Edits to a nanobody against PRTRC system protein C

The target is the bacterial PRTRC system protein C: MPALKTEVLLREFYYNAIRIPDPGPHLSVDQVRDLLTPRFPEIATASVQGPEDVGNALRYKFVRAIGEKG

The starting nanobody, numbered sequentially along its chain, is: EVQLVESGGGVVQPGGSLRLSCAASGFTSGVNIDYWYRQAAGIERELIAYILSSGTTGYVDSVKGRFTISRDNSENTMYLQMNSLRAEDTGLYYCARFEIILGPGSPTGPLSDHWGQGTLVTVSS

Folding the sequences together gives this model.
Amino acid sequence: MPALKTEVLLREFYYNAIRIPDPGPHLSVDQVRDLLTPRFPEIATASVQGPEDVGNALRYKFVRAIGEKG
Amino acid sequence: EVQLVESGGGVVQPGGSLRLSCAASGFTSGVNIDYWYRQAAGIERELIAYILSSGTTGYVDSVKGRFTISRDNSENTMYLQMNSLRAEDTGLYYCARFEIILGPGSPTGPLSDHWGQGTLVTVSS
């Protein structure tokens, strides 16, 4: 990919048990969450947990708000 | 399979405007990022704008305020409105679609990219 490529730190994204491939360094963590809303509409209100340093990457988790569907 | 066809390129004077179109057809996962890139002679292809499947847009600094990316979902067509064109905007303009494939464990297609053939934009007086 073009000039926006960066390889200093890798990013890992998860929603529940689903691993989300990093679409590229030009997208912020919030934009990665936003990208997923057509597939997972509920993710729009999810909190972002992380970063967690897992050795060679920073791990982010999108966590759905607790208990609300009413 | 996904096919991308660019159109709308041409010759225009500095300060002029053009609107590029990118028609996409075929199957898609619904989680994607659409891009416009350009390539001038002797230079690497550069990203200029993107639009997420959610509708969120982004631009590189050199085109902010002059170029606008948009999409018509009912026709599966993406546009690049280019205003206040400059000689340095001359180049071959490509659209691209990156699809994110969400599946169990396999790396056989976590990202897939598709490119068009390009449309030439020439800005000269």
């Amino acid at each position: 990919m073009p000039a926006l490529k960066t390889e200093v730190l890798l990013r890992e994204f998860y929603y529940n048990a689903i691993r989300i491939p990093d679409p590229g360094p030009h997208l912020s963590v919030d934009q990665v969450r936003d990208l997923l809303t057509p597939r997972f509409p509920e993710i729009a209100t999810a909190s972002v947990q992380g970063p967690e340093d897992v050795g060679n990457a920073l791990r982010y988790k999108f966590v759905r708000a607790i208990g609300e569907k009413g | 399979e996904v096919q991308l066809v660019e159109s709308g390129g041409g010759v225009v004077q500095p300060g002029g405007s053009l609107r590029l179109s990118c028609a996409a057809s075929g199957f898609t996962s619904g989680v994607n990022i659409d891009y416009w890139y350009r390539q001038a002679a002797g230079i690497e292809r550069e990203l200029i704008a993107y639009i997420l499947s959610s509708g969120t847009t982004g631009y590189v600094d050199s085109v902010k305020g002059r170029f606008t990316i948009s999409r018509d979902n009912s026709e599966n067509t993406m546009y690049l409105q280019m205003n206040s064109l400059r000689a340095e905007d001359t180049g071959l303009y490509y659209c691209a679609r990156f699809e994110i494939i969400l599946g169990p464990g396999s790396p056989t297609g976590p990202l897939s990219d598709h490119w068009g053939q390009g449309t030439l934009v020439t800005v000269s007086s």

All structures and outcomes here are predictions, and none rests on a measurement.

The first variant makes the edit L102Y in CDR3, where the leucine rests against target F40. Judged against the starting design, the predicted effect on binding is a reduction. The variant cannot be placed reliably on the target, so its contacts are unknown. A rigid, hydroxyl-tipped ring may fit this nonpolar spot less well than leucine. The starting design remains the running best.

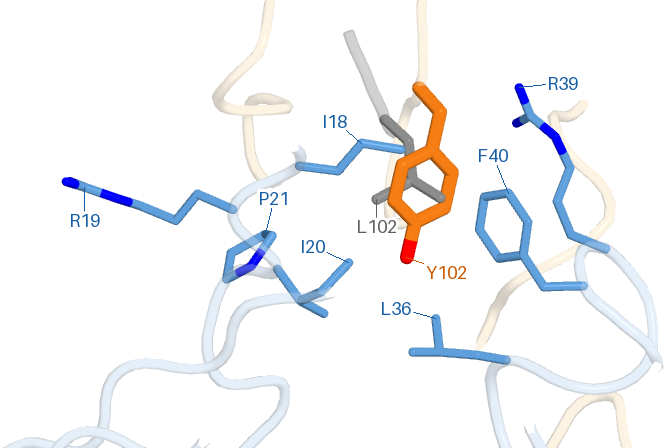
L102Y is shown with the old side chain gray, the new one orange and target residues blue, including I20, L36 and F40. Here and below, any dashes link polar atoms that lie close in one sampled model; the discussion ignores those that don't recur across predictions.

I33Y changes a CDR1 isoleucine that touches target P23 and L35. Introduced into the running best, it produces a computed loss in binding and is dropped. No dependable model of the complex emerges, but tyrosine is plausibly too bulky for the space beside these two nonpolar residues.

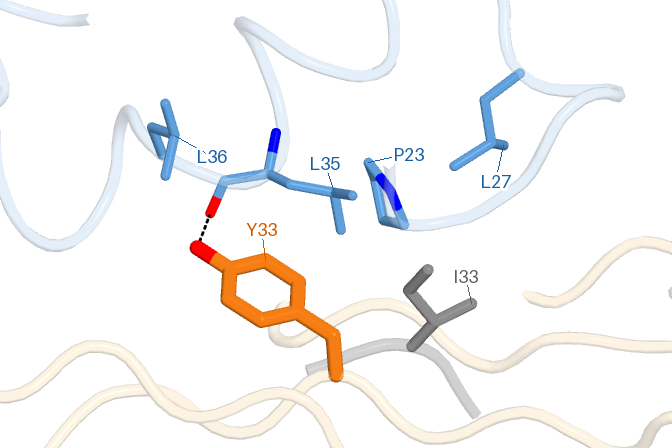
I33Y is shown with target P23, L27, L35 and L36.

S54E replaces a CDR2 serine that lies against target D34 and hydrogen-bonds to it. With this edit, affinity is expected to decrease, so serine stays. The binding geometry is uncertain. Glutamate removes a hydrogen-bond donor and adds length, and either could upset a close fit against the aspartate.

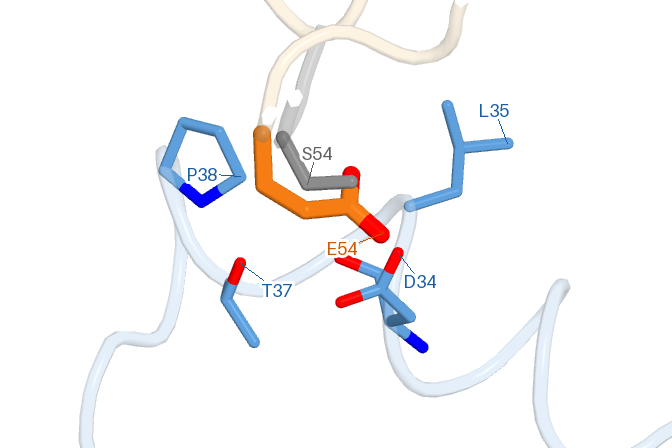
S54E is laid onto the earlier design's pose, near target D34, L35, T37 and P38.

L111D puts an acid in place of a CDR3 leucine that contacts target P21. Once the edit is made, the binder is predicted to grip about as tightly as the running best, which stays unchanged. The aspartate makes no lasting contact, while binder F98 gains one with target P23. The leucine's contact therefore seems minor or readily offset.

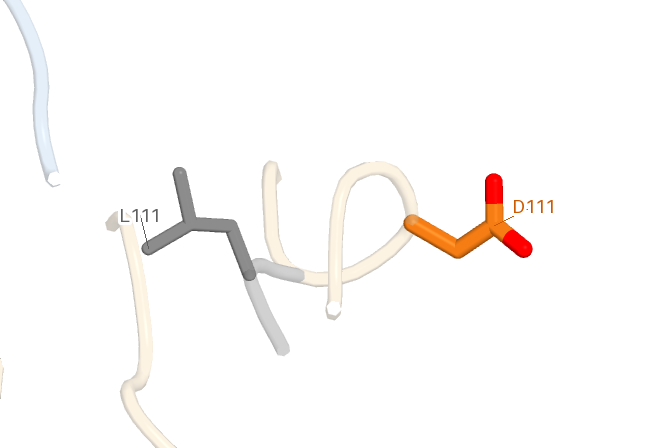
L111D is shown with the old binder laid onto the new pose and no target residue close enough to draw.

L52R alters a CDR2 leucine that sits against target L27 and L35. Once it is introduced, the modelled interaction weakens, and the edit is set aside. The variant has no well-defined placement. Two target leucines offer a charged group nothing to pair with, and the longer side chain may also be hard to accommodate.

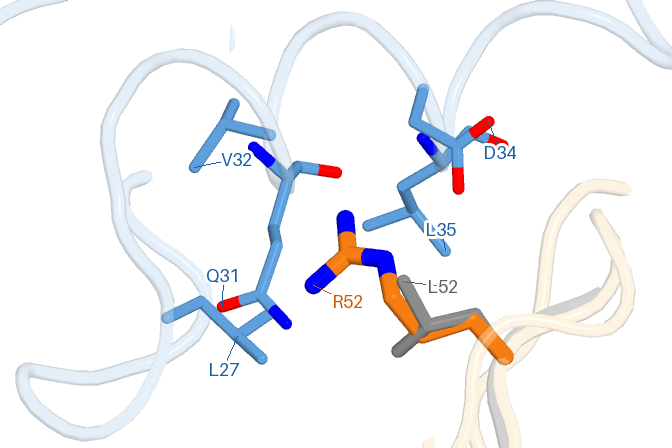
L52R is laid onto the earlier design's pose, among target residues including L27, Q31 and L35.

G30D adds a side chain in CDR1, where glycine only grazes target P38. Predicted binding by this variant surpasses that of the running best. The aspartate lies against both P38 and R39 of the target. The added surface probably helps, and a negative charge suits a neighbouring arginine, although no salt bridge is seen. G30D is carried forward.

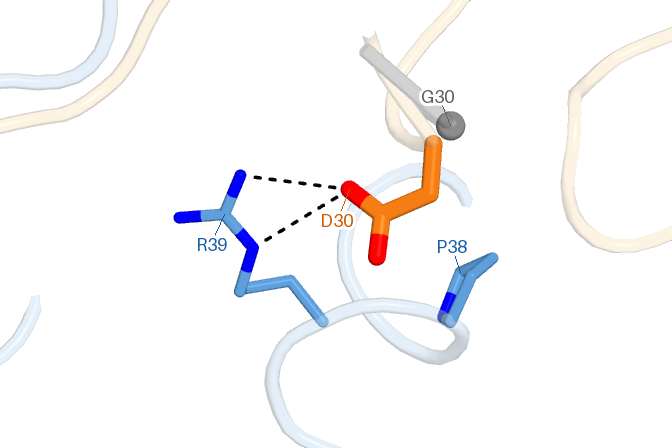
G30D is shown beside target P38 and R39.

S54K places a positive charge where the CDR2 serine hydrogen-bonds to target D34. Its computed effect on binding, judged against the new running best, is a large reduction, and it is discarded. No reliable bound arrangement is found. Lysine looks like a natural partner for aspartate, but opposite charges may be of little use where only a short side chain fits.

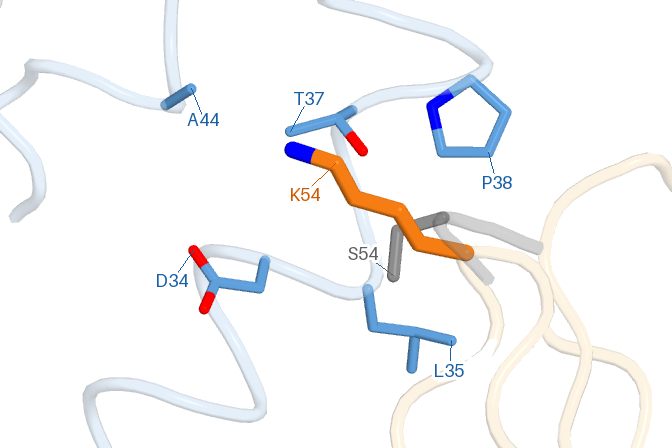
S54K is shown with target residues including D34, L35 and P38.

S54Y exchanges the same serine, the partner of target D34, for a residue that carries its hydroxyl on a ring. Introduced into the running best, it produces a large predicted loss in binding and is not kept. Its contacts cannot be assigned with confidence. Tyrosine holds its hydroxyl much farther from the backbone, so it probably cannot reproduce serine's bond.

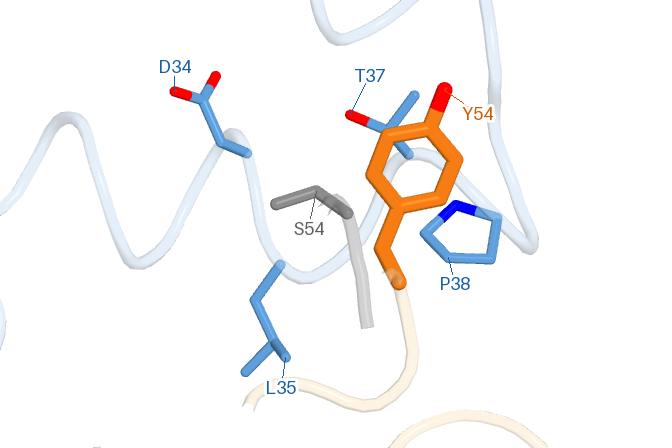
S54Y is shown with target D34, L35, T37 and P38.

S54D sets a short acid in place of the serine that bonds to target D34. Affinity is expected to fall sharply, so serine is retained. The complex is again poorly defined. Repulsion between acids may contribute, but acidic, basic and aromatic replacements all lose ground. The likelier common cause is the loss of a small, well-placed hydrogen-bond donor.

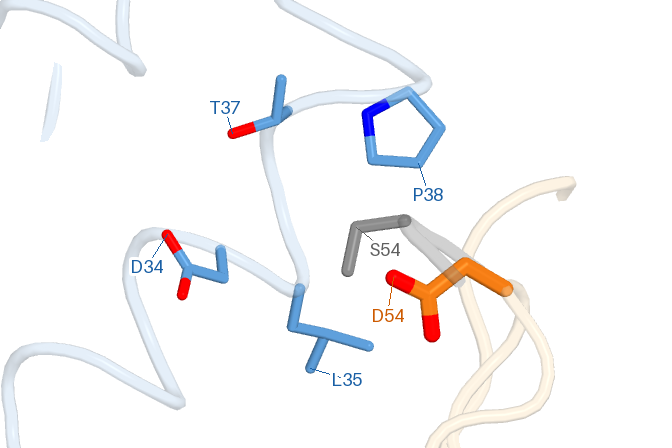
S54D is shown near target D34, L35, T37 and P38.

L52F offers an aromatic ring where the CDR2 leucine meets target L27 and L35. Once the edit is made, the binder is predicted to grip far more loosely than the running best, and leucine stays. No trustworthy placement results. Since both arginine and the nonpolar phenylalanine do worse, the site appears to select for size and shape, with hydrophobicity alone being insufficient.

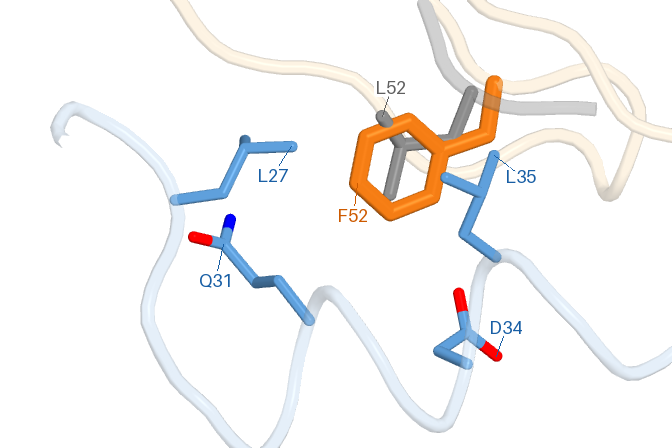
L52F is shown with target L27, Q31, D34 and L35.

L111R changes a CDR3 leucine that has no persistent target contact in the current running best. With the edit in place, the modelled interaction persists essentially unaltered, and the edit is not adopted. Arginine also finds no steady partner, though binder I100 picks up target L35. Tolerance of either charge suggests that position 111 is largely exposed to solvent.

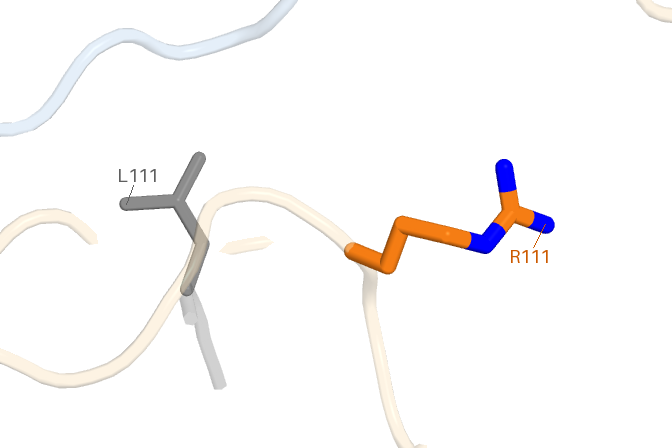
L111R is shown with the old binder laid onto the new pose and no target residue within drawing range.

P110R replaces the neighbouring CDR3 proline, which likewise lacks a stable target contact. Computed binding by this variant exceeds that of the running best. The arginine itself only brushes target P21, but binder P107 and G109 now form backbone-to-backbone hydrogen bonds with target R19. Proline restricts the backbone, so removing it may let the loop settle along the target strand that holds R19. P110R joins G30D in the running best.

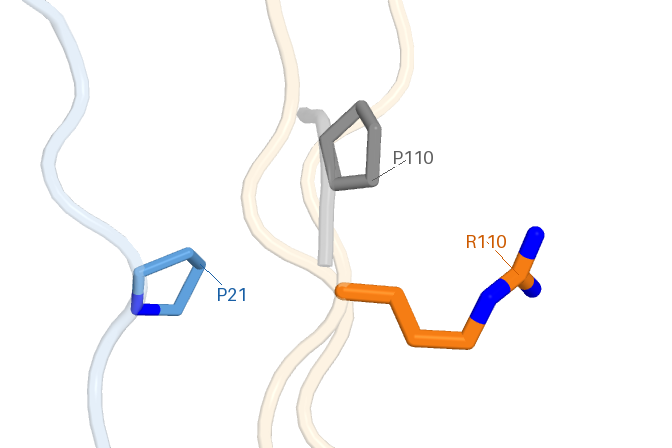
P110R is shown near target P21, with the old binder laid onto the new pose.

D30F revisits the CDR1 aspartate, which at this stage rests on target P38. The predicted effect on binding is a reduction, so aspartate is kept. Despite its size, phenylalanine scarcely reaches that proline. With glycine also doing worse, this spot seems to suit a short polar side chain that can lie close to the target.

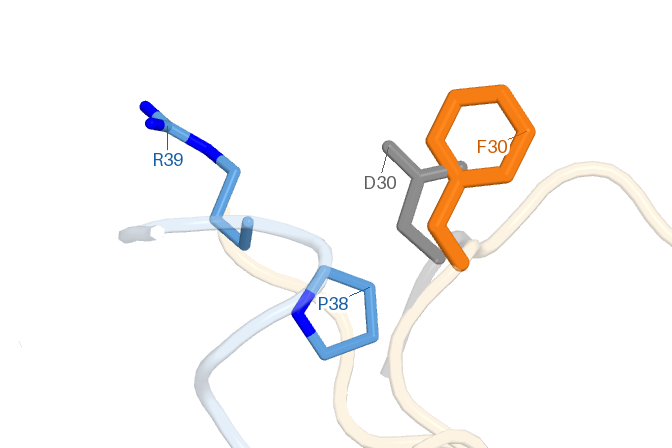
D30F is shown beside target P38 and R39.

I100L moves the branch point of a CDR3 side chain that touches target P21. Introduced into the running best, it produces no net change in computed binding and is left out. Leucine contacts target I20 as well as P21. The two isomers presumably cover this nonpolar patch about equally well, so an extra contact need not bring a gain.

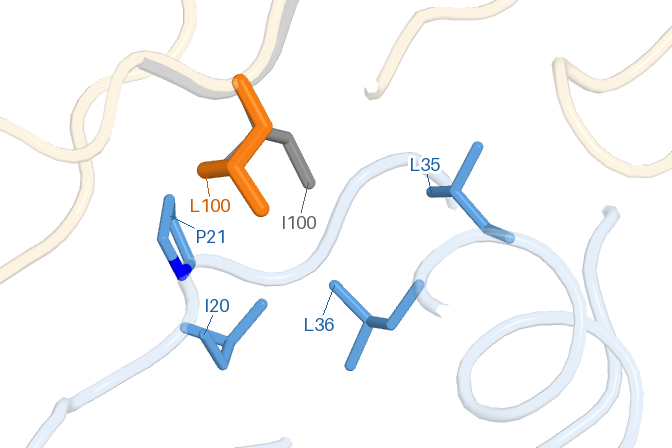
I100L is shown with target I20, P21, L35 and L36.

N32Y enlarges a CDR1 residue that has only glancing contact with target L35. Affinity is expected to stay about level, and asparagine remains. Tyrosine touches that leucine just as lightly, while binder I33 gains contact with target L27. The added ring probably points mostly away from the interface.

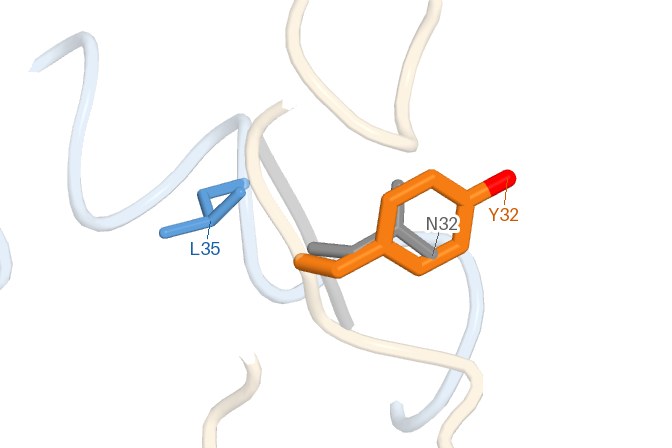
N32Y is shown near target L35.

F98L trims a CDR3 phenylalanine that has no consistent target contact in the running best. Once the edit is made, the binder is predicted to grip the target more tightly. Leucine settles against target P23, while binder L111 loses its contact with that proline. The smaller, more flexible side chain may fit there more readily than the ring. F98L is carried forward with G30D and P110R.

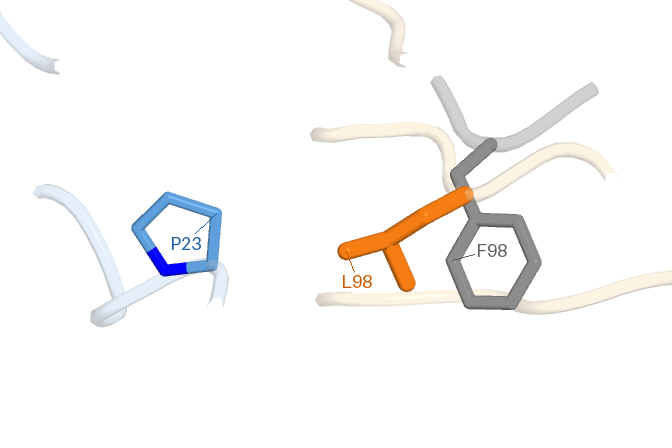
F98L is shown beside target P23.

P107G removes the ring from a CDR3 proline whose backbone hydrogen-bonds to that of target R19. Once it is introduced, the modelled interaction holds at about the same strength, and proline stays. Glycine keeps the bond and adds backbone bonding to target A17. Binder S106 also meets that alanine, and binder I100 meets target L35. The cost of ordering a more flexible loop may cancel these gains.

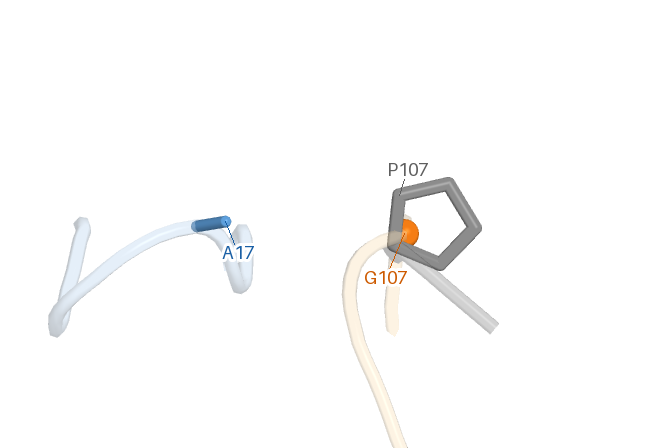
P107G is shown near target A17.

T56K replaces a CDR2 threonine that hydrogen-bonds to target D34. Predicted binding by this variant resembles that of the running best, so threonine is retained. Lysine lies against the aspartate and forms a salt bridge with it. This looks like an even trade of polar interactions, perhaps because charged groups must shed water to pair.

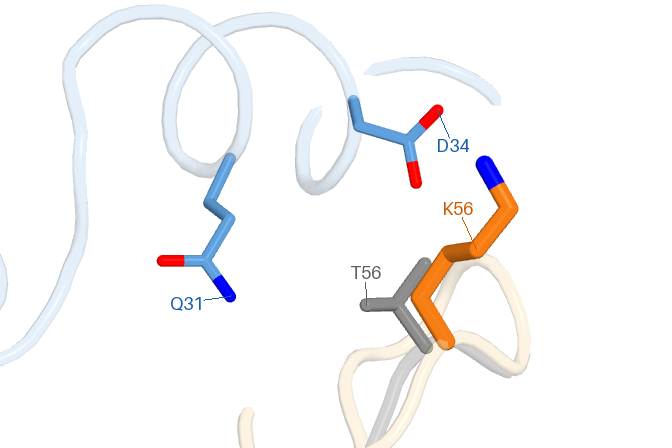
T56K is shown with target Q31 and D34.

The best design overall is G30D/F98L/P110R. It is predicted to bind far better than the starting design, and its interface is modelled with moderate confidence.

Its sequence is: EVQLVESGGGVVQPGGSLRLSCAASGFTSDVNIDYWYRQAAGIERELIAYILSSGTTGYVDSVKGRFTISRDNSENTMYLQMNSLRAEDTGLYYCARLEIILGPGSPTGRLSDHWGQGTLVTVSS

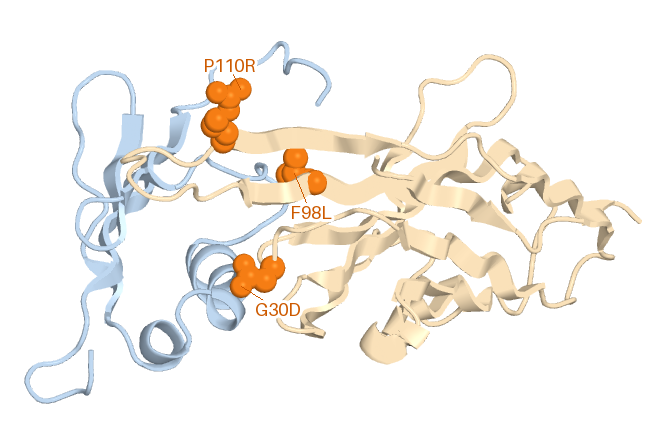
The whole final complex is shown with the target pale blue, the binder pale orange and the side chains of G30D/F98L/P110R as orange spheres.

Against this target, the predictions favor medium-sized aliphatic side chains on the nonpolar surface. Binder I33 covers target P23 and L35, binder L52 covers target L27 and L35, binder L98 meets target P23, and binder L102 meets target F40. An aromatic residue does worse at each of these positions, as does arginine at 52. At binder position 100, either isoleucine or leucine serves against target P21.

Along the target's helical stretch, the predictions favor short polar residues: aspartate at binder position 30 beside target P38 and R39, and serine at 54 against target D34. Larger or charged residues are best avoided at 54, whereas binder position 56 can engage the same aspartate with threonine or lysine. Binder S53 hydrogen-bonds to the backbone of target L35, and binder Y35 to target H26, although no variant tests either.

In CDR3, the predictions favor a loop whose backbone can pair with that of target R19, as it does with arginine in place of proline at binder position 110. They show little to gain from tyrosine at binder position 32, glycine at 107 or a charge at 111.